# Substitutions in an antibody Fv modelled against 4-hydroxyphenylacetate 3-monooxygenase reductase

The starting design is an antibody Fv modelled on the reductase component of 4-hydroxyphenylacetate 3-monooxygenase. The structures are computed, and every outcome reflects a predicted interface, not a measured affinity.

Target: MHDDPHFSKHYRDAMAHYAGHVQIVTTASGGVMRGVTATAACSVSDAPPTVLACVNRMNEHNAIFEESGNFALNTLAAHHRPLADAFAGFTGLSAEERFAMAEWEVEASGAPVLADALASFDCRLVEAKAMTTHWILIGEVVSVKMSAPGEALLYYRRGYHYLS

Starting design: VH: QVHLQQSGAELLRPGTSVKMSCKASGYTFNIKWIGWTKQRPGHGLEWIGDIFPLFGLTNYNEKFKGKATLTADKSSSTAYMQFSSLTSEDSAIYYCARHHRTILIPNYTYYWGQGTSVTVSS VL: DIILTQDELSNPVTSGESVSISCRSSKSLLYTGGNKRVNWFLQRPGQSPQLLIYLVSNRASGVSDRFSGSGSGTDFTLEISRVKAEDVGVYYCQQQYNNRITFGGGTKLEIK

Predicted complex (target, then binder):
């Protein structure tokens, strides 16, 4: 309602207390790939298996998430921290260079899936709902992959943490 | 044109270390994986590990953890492999190769260096 | 770790004949979206290995159409039609799964 910079900062300070499992949300269409680091993702239902993820729609490179009809949630381990930084835009790498850092493959939806993610949720896009600055991507899970257990990569109080 | 030039043959004593090099040209060194493979006479190929030079990200075959150390010098476009505590079992030809870990690329390629012969003798 | 097993060829190959080289994986390499990273290499005498086939069935640039790859799950095959003298060498299968790369033991091709 009010566009107050102090309230926006207070909101961000409060949200820093929400611990999140770090994800890379990925999509592909027409030979173009996109991925973004995010913590705003969760399960919606297990009947049918459904997840959501929020991606910034003010970034023109993220328009492909609405258009592609697919996305994947790639749940990161502690050793993926450099990958998380690259896909968050902290390294200055291009999309092609970011994807070159790791093993990616395609399962059922066409979205890039991280081969050694702790878990990956490969989705057909059901809806991309525009909400303020973000898309809410709603996906029906059409393939799941799990790797060996490892330390989860978390983001909490503006820093990375590991959980085993 | 992609080219991987490996360092020359080494004759070494047991218990010592060796550091061999793989100088790359014809592509962007920092953002491509370089793998290392061992081949003993009468044996097949055995993967040691690989490195992504930009961030020094490494993967090792468990057999070679603690034995092999992979590094890269971005300014010289050169990858290195160091072997410690040499034995006669380390006598082999060692190859570097530039490869891709992702299959989501239009031109999957795999380029090998010429190999470095290592002989360990007393 | 995944073990790739390659059999020896039982008989020498006559020039102009076809040959099949097998590679068996100790663990399925099949995902929902298809087979994963199985590559084939040829190492000619005195040379470095060279890529022939990538991702099970795709020929690398400049590789003759006499070479073809196939397979699924645990069983993979390299087919060589009209074998020539230049095909002499050792053929290796390779896989990449869960950040691990493994080679098969190799299959030597000789011409009688």
């Amino acid at each position: 309602m009010h566009d107050d910079p102090h309230f926006s900062k207070h909101y961000r300070d409060a949200m820093a207390h929400y611990a999140g499992h770090v994800q890379i949300v990925t999509t592909a269409s027409g030979g173009v790939m996109r991925g973004v680091t995010a913590t705003a993702a969760c399960s919606v239902s297990d009947a049918p298996p459904t997840v959501l993820a929020c991606v910034n729609r003010m970034n023109e490179h993220n328009a492909i998430f609405e258009e592609s009809g697919n996305f994947a949630l790639n749940t990161l381990a502690a050793h993926h921290r450099p990958l998380a930084d690259a896909f968050a835009g902290f390294t200055g790498l291009s999309a092609e260079e970011r994807f070159a850092m790791a093993e990616w493959e395609v399962e059922a939806s066409g979205a890039p899936v991280l081969a050694d993610a702790l878990a990956s949720f490969d989705c057909r896009l059901v809806e991309a709902k525009a909400m303020t600055t973000h898309w809410i991507l709603i996906g029906e899970v059409v393939s799941v992959k799990m790797s060996a257990p490892g330390e989860a990569l978390l983001y909490y109080r503006r820093g990375y943490h590991y959980l085993s | 044109q992609v080219h991987l030039q490996q360092s020359g043959a080494e004759l070494l004593r047991p218990g010592t270390s060796v550091k061999m090099s793989c100088k790359a040209s014809g592509y962007t060194f920092n953002i491509k994986w370089i793998g290392w493979t061992k081949q003993r006479p009468g044996h097949g190929l055995e993967w040691i590990g690989d490195i992504f030079p930009l961030f020094g990200l490494t993967n090792y075959n468990e057999k070679f953890k603690g034995k092999a150390t992979l590094t890269a010098d971005k300014s010289s476009s050169t990858a290195y492999m160091q072997f410690s505590s040499l034995t006669s079992e380390d006598s082999a030809i060692y190859y570097c190769a530039r490869h891709h870990r992702t299959i989501l690329i239009p031109n999957y390629t795999y380029y090998w260096g010429q190999g470095t012969s290592v002989t360990v003798s007393s | 770790d995944i073990i790739l097993t390659q059999d020896e060829l039982s008989n020498p190959v006559t020039s102009g004949e076809s040959v099949s080289i097998s590679c068996r994986s100790s663990k399925s390499l099949l995902y929902t979206g298809g087979n994963k990273r199985v590559n084939w290499f040829l190492q000619r005498p005195g040379q470095s290995p060279q890529l022939l086939i990538y991702l099970v069935s795709n020929r690398a640039s400049g590789v003759s159409d006499r070479f073809s790859g196939s397979g699924s799950g645990t069983d993979f095959t390299l087919e060589i039609s009209r074998v020539k003298a230049e095909d002499v060498g050792v053929y290796y299968c390779q896989q990449q799964y869960n950040n691990r790369i493994t080679f098969g033991g190799g299959t030597k091709l000789e011409i009688k």

Binder residues carry H: or L: for the heavy or light chain and are numbered sequentially along each chain; target residues have no prefix.

CDR-H1 and CDR-H2 cover a largely nonpolar patch including P82, L93, A100 and M101. CDR-H3 follows the target loop around W104, with H:R101 forming a salt bridge to E103 and H:L104 lying against M33, W104, V106 and P112. The light chain meets the charged residues E103, E105, E107, D116 and K145.

## H:L57I/L:T32S/L:N98L

H:L57 in CDR-H2 rests on P82. L:T32 in CDR-L1 grazes E107, A108 and S143, and L:N98 in CDR-L3 grazes E103, A115 and K145. Following these substitutions, the binder is predicted to bind more strongly, and the mutant becomes the working design.

H:I57 keeps the P82 contact, L:S32 hydrogen-bonds to E107, and L:L98 lies against A115 and D116 while its backbone hydrogen-bonds to E103. L:R37 gains a salt bridge to E105, although H:I103 and L:K36 lose close contact with that residue, as does L:Y31 with E107. The new hydrogen bonds and leucine packing may outweigh these losses, but no substitution can be credited alone.

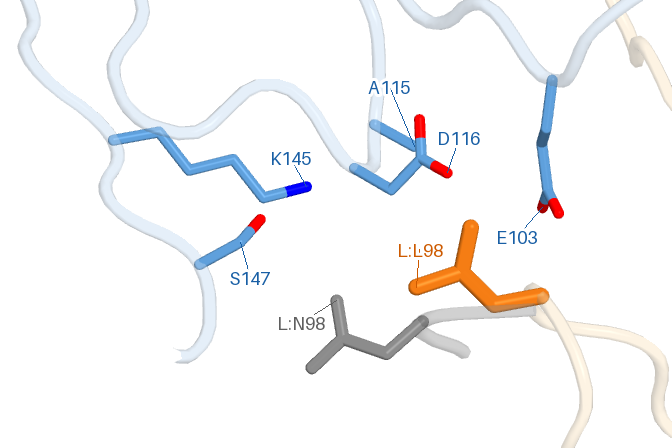
L:N98L is shown with the old side chain in gray, the new one in orange, and target residues including E103, A115 and D116 in blue. Each close-up shows one of several predicted models, with close polar atoms joined by dashes; the description keeps to bonds found in a majority of the models.

## H:F52W/H:T102W/L:Y97H

H:F52 in CDR-H2 contacts M101, H:T102 in CDR-H3 sits against W104 and hydrogen-bonds to its backbone, and L:Y97 in CDR-L3 hydrogen-bonds to K145. Set against the working design, this mutant is far inferior in predicted binding and is discarded.

The model cannot place it reliably, so its contacts are unknown. The tryptophans may crowd the interface, and histidine may fall short of K145.

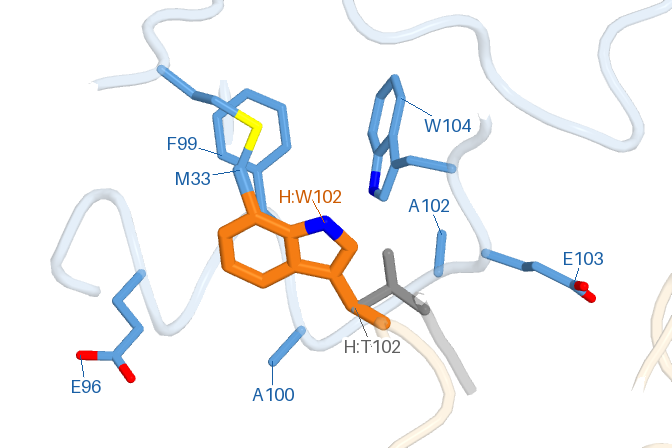
H:T102W is shown with target residues including F99, A100, E103 and W104.

## H:L104V

H:L104 in CDR-H3 nestles among M33, W104, E105, V106 and P112. The substitution probably leaves the binder binding much less tightly in the model, and leucine stays.

Again no dependable binding geometry emerges. Valine is shorter and branches next to the backbone, so it plausibly cannot fill this mostly hydrophobic site.

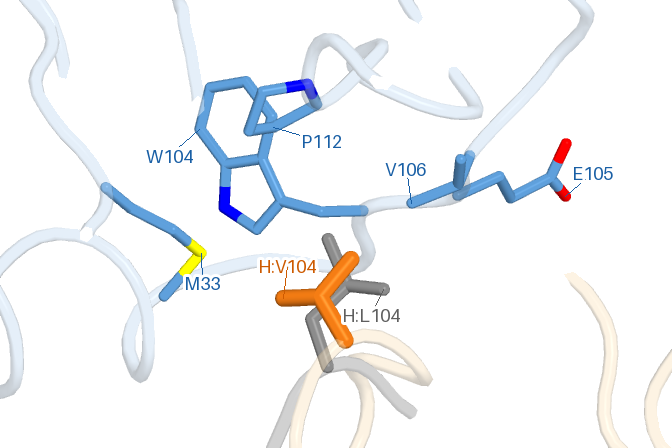
H:L104V is shown with M33, W104, E105, V106 and P112.

## H:I31V

H:I31 in CDR-H1 leans on the helical residue E97. Following the substitution, computed binding is stronger, and H:V31 enters the working design.

Valine keeps the same contact with one carbon fewer. The contacts do not explain the gain.

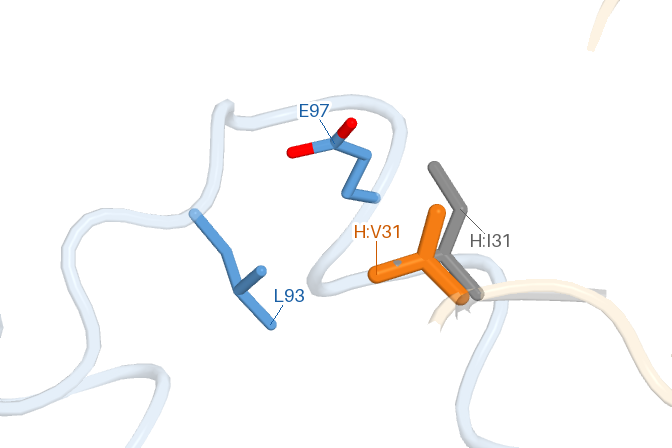
H:I31V is shown with L93 and E97.

## H:T102S/H:I103T

In the current model, H:T102 only brushes F99, A100 and A102 through W104, while its CDR-H3 neighbor H:I103 brushes W104. Compared with the working design, the mutant's predicted binding is inferior, and neither substitution is kept.

H:S102 loses the light contact with A100, and H:T103 still grazes W104. Both substitutions remove nonpolar bulk, which might loosen the loop, but the contacts say little.

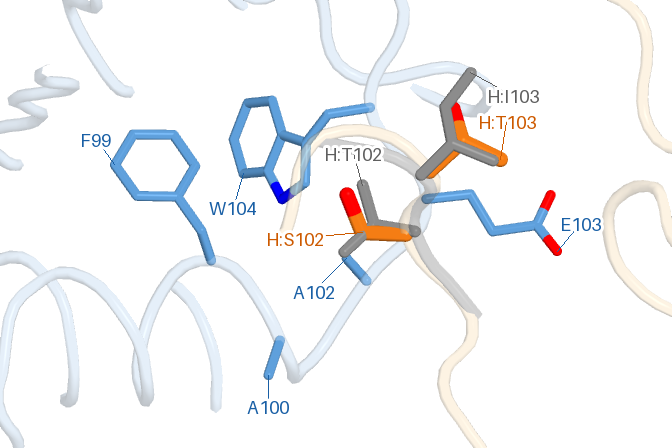
H:T102S and H:I103T are shown with F99, A100, A102, E103 and W104.

## H:I103T/H:L104V

H:I103 skims W104, and H:L104 fills the site between M33, W104, E105, V106 and P112. This pair is expected to leave the binder binding much less tightly and is set aside.

H:T103 has no lasting target contact, and H:V104 retains only M33. Because H:L104V alone also gives a large predicted loss, the underfilled site is the likely main cause.

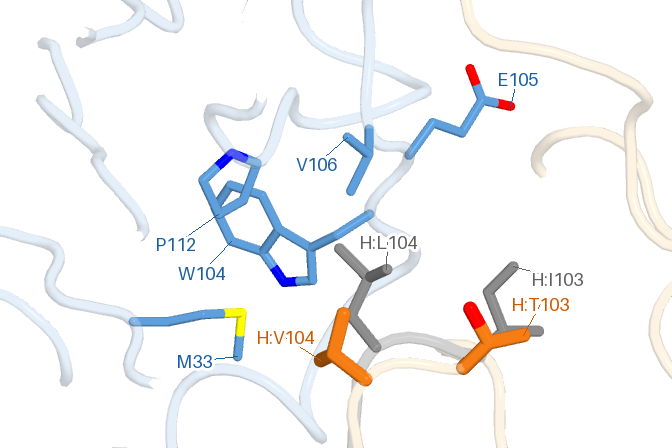
H:L104V and H:I103T are shown with M33, W104, E105, V106 and P112.

## L:Y97I

L:Y97 lies against A115 and hydrogen-bonds to K145. Following this substitution, the binder is predicted to bind far more weakly, so tyrosine is retained.

Isoleucine merely grazes E103. New contacts from L:Y31 to E105 and hydrogen bonds from L:N99 to E103 and D116 do not compensate. The position appears to need tyrosine's reach and hydroxyl, which the earlier histidine also lacks.

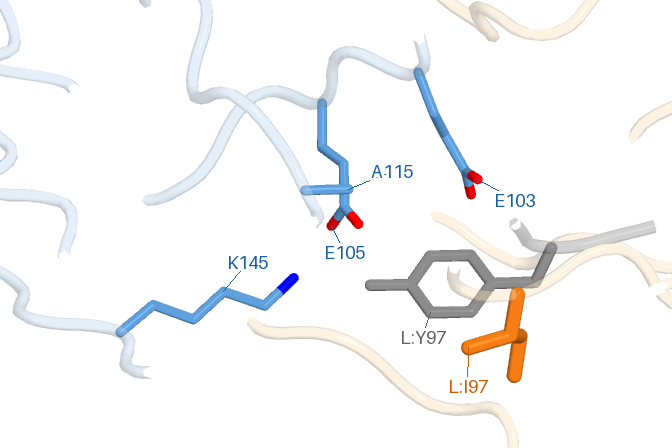
L:Y97I is shown with E103, E105, A115 and K145.

## H:I105V/L:S32A/L:G33P

H:I105 in CDR-H3 makes no stable target contact. In CDR-L1, L:S32 hydrogen-bonds to E107 and L:G33 skims V106 and E107. Against the working design, the mutant's computed binding proves inferior, and it is dropped.

H:V105 remains out of contact, L:A32 grazes E105, and L:P33 grazes E105 and E107, while L:Q96 gains contact with E103. Alanine cannot form serine's hydrogen bond and proline restricts the backbone, so either may contribute.

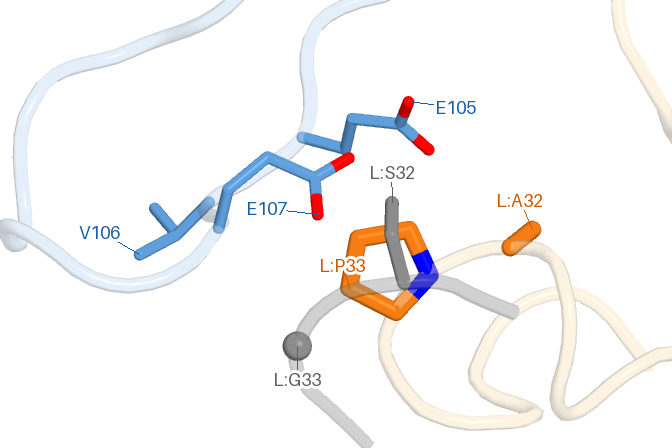
L:G33P and L:S32A are shown with E105, V106 and E107.

## H:T102S/L:L30P

H:T102 lightly contacts F99, A100 and A102 through W104, whereas L:L30 in CDR-L1 has no persistent target contact. These substitutions are predicted to leave binding much less tight, and the working design is unchanged.

Serine again loses A100, and proline makes no steady contact. H:R101 settles against E103, and H:I103 and L:Y31 against E105, so the contacts do not account for so large a loss. Proline may distort CDR-L1, though its effect is not isolated.

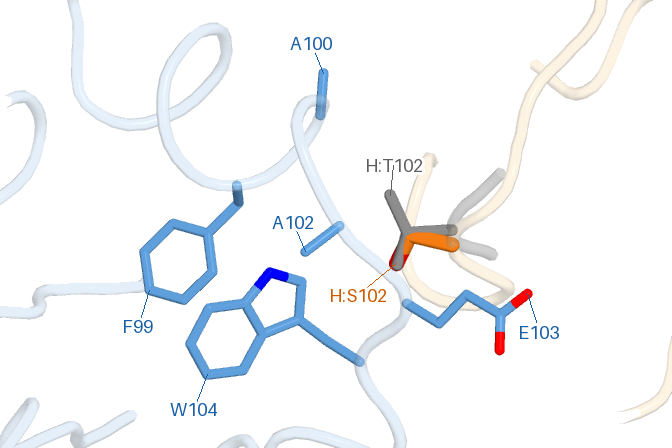
H:T102S is shown with F99, A100, A102, E103 and W104.

## H:K32H/H:I105L

Neither H:K32 in CDR-H1 nor H:I105 in CDR-H3 contacts the target consistently. Following the substitutions, modelled binding is stronger, and both join the working design.

H:H32 stays off the target, but H:L105 now rests against the helix at E96, F99 and A100, and H:T102 regains its hydrogen bond to the W104 backbone. Leucine branches farther from the backbone than isoleucine or valine, which may let it reach the helix. An indirect contribution from histidine cannot be excluded.

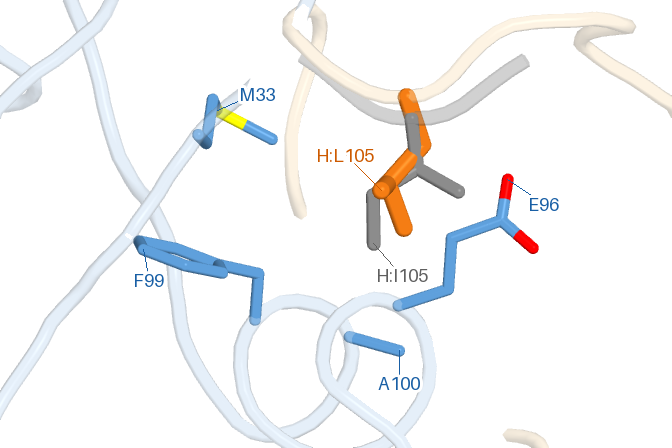
H:I105L is shown with M33, E96, F99 and A100.

## H:L104V with H:H32 and H:L105 present

H:L104 still contacts M33, W104, E105, V106 and P112. Measured against the updated working design only by computation, the valine mutant's binding is inferior, and it is not adopted.

Valine holds M33, W104 and E105 but loses V106 and P112, consistent with insufficient reach. The penalty is milder than before, perhaps because H:L105 helps support the loop.

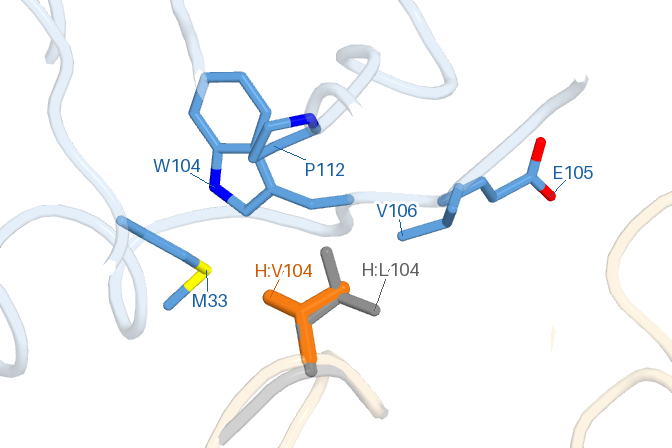
H:L104V is shown with M33, W104, E105, V106 and P112.

## H:I103T/L:L29F

H:I103 now lacks a stable target contact, as does L:L29 in CDR-L1. The pair probably leaves the binder binding less tightly in the model and is not carried forward.

H:T103 grazes W104, L:F29 stays off the target, and H:R101 gains packing against E103. These contacts do not explain the loss, which may arise within the binder's loops.

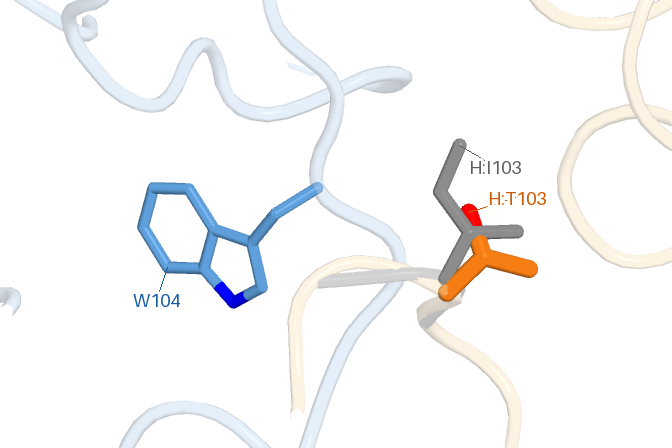
H:I103T is shown with W104.

## L:G33W

L:G33 passes lightly over V106 and E107. Following the substitution, the binder is predicted to bind about as strongly as before, and glycine remains.

Tryptophan lies against E107 and A108. There seems to be room for a large ring, but covering this partly charged surface brings no evident benefit.

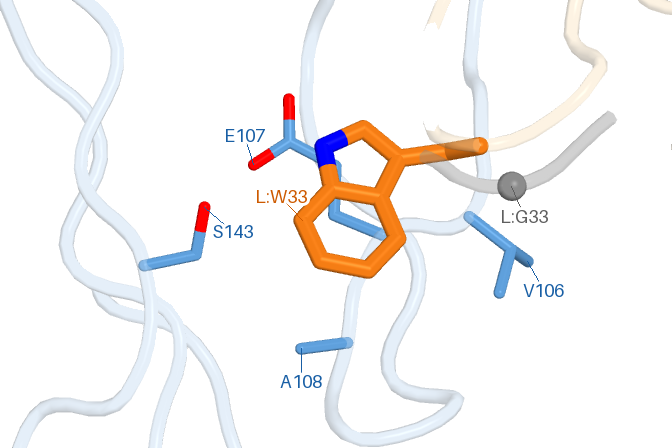
L:G33W is shown with V106, E107, A108 and S143.

## H:L54Y/L:S32R

H:L54 in CDR-H2 contacts L93, and L:S32 hydrogen-bonds to E107. Set beside the working design, the mutant is essentially indistinguishable in predicted binding and does not replace it.

H:Y54 keeps L93, adds contact with T91 and hydrogen-bonds to its backbone. L:R32 only skims E107 and S143, forming no salt bridge despite its charge. A gain at one site may offset a loss at the other, or both may be neutral.

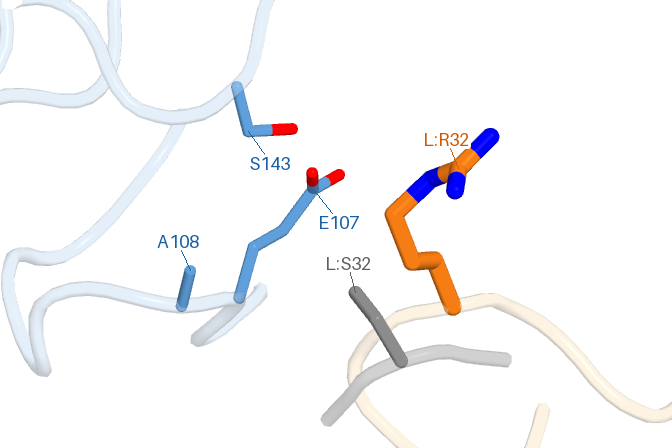
L:S32R is shown with E107, A108 and S143.

## The resulting design

The best design carries H:I31V/H:K32H/H:L57I/H:I105L/L:T32S/L:N98L. Its interface is modelled with confidence, and its predicted binding is far stronger than that of the starting design.

Final design: VH: QVHLQQSGAELLRPGTSVKMSCKASGYTFNVHWIGWTKQRPGHGLEWIGDIFPLFGITNYNEKFKGKATLTADKSSSTAYMQFSSLTSEDSAIYYCARHHRTILLPNYTYYWGQGTSVTVSS VL: DIILTQDELSNPVTSGESVSISCRSSKSLLYSGGNKRVNWFLQRPGQSPQLLIYLVSNRASGVSDRFSGSGSGTDFTLEISRVKAEDVGVYYCQQQYLNRITFGGGTKLEIK

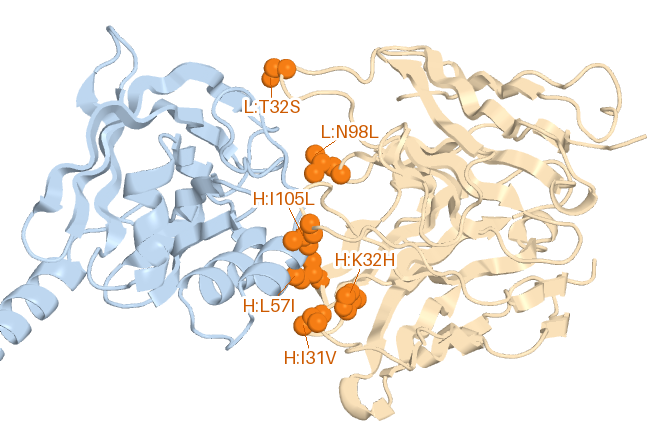
The final complex is shown with the target in pale blue, the binder in pale orange, and side chains that differ from the start as orange spheres.

## What the predictions favor at this site

Single substitutions give the clearest guidance. The predictions favor leucine at H:104, spanning M33, W104, V106 and P112, and tyrosine at L:97, hydrogen-bonded to K145. Valine is preferred to isoleucine at H:31 beside E97, for reasons that remain unclear.

Combined substitutions suggest leucine at H:105 against the F99 helix, leucine at L:98 against A115 and D116, and a small hydroxyl side chain at L:32 for E107. The final interface also includes threonine at H:102, bonded to the W104 backbone, and the salt bridge from H:R101 to E103, which is never substituted. Aromatic and aliphatic side chains at H:33, H:52, H:54, H:55 and H:57 cover P82, L93 and M101.

The predictions argue most clearly against shortening H:104 or L:97. Mutants containing serine at H:102, threonine at H:103, proline at L:30 or L:33, or tryptophans at H:52 and H:102 also fare worse, though always alongside other substitutions. Extra contact alone, as with tryptophan at L:33, need not improve predicted binding.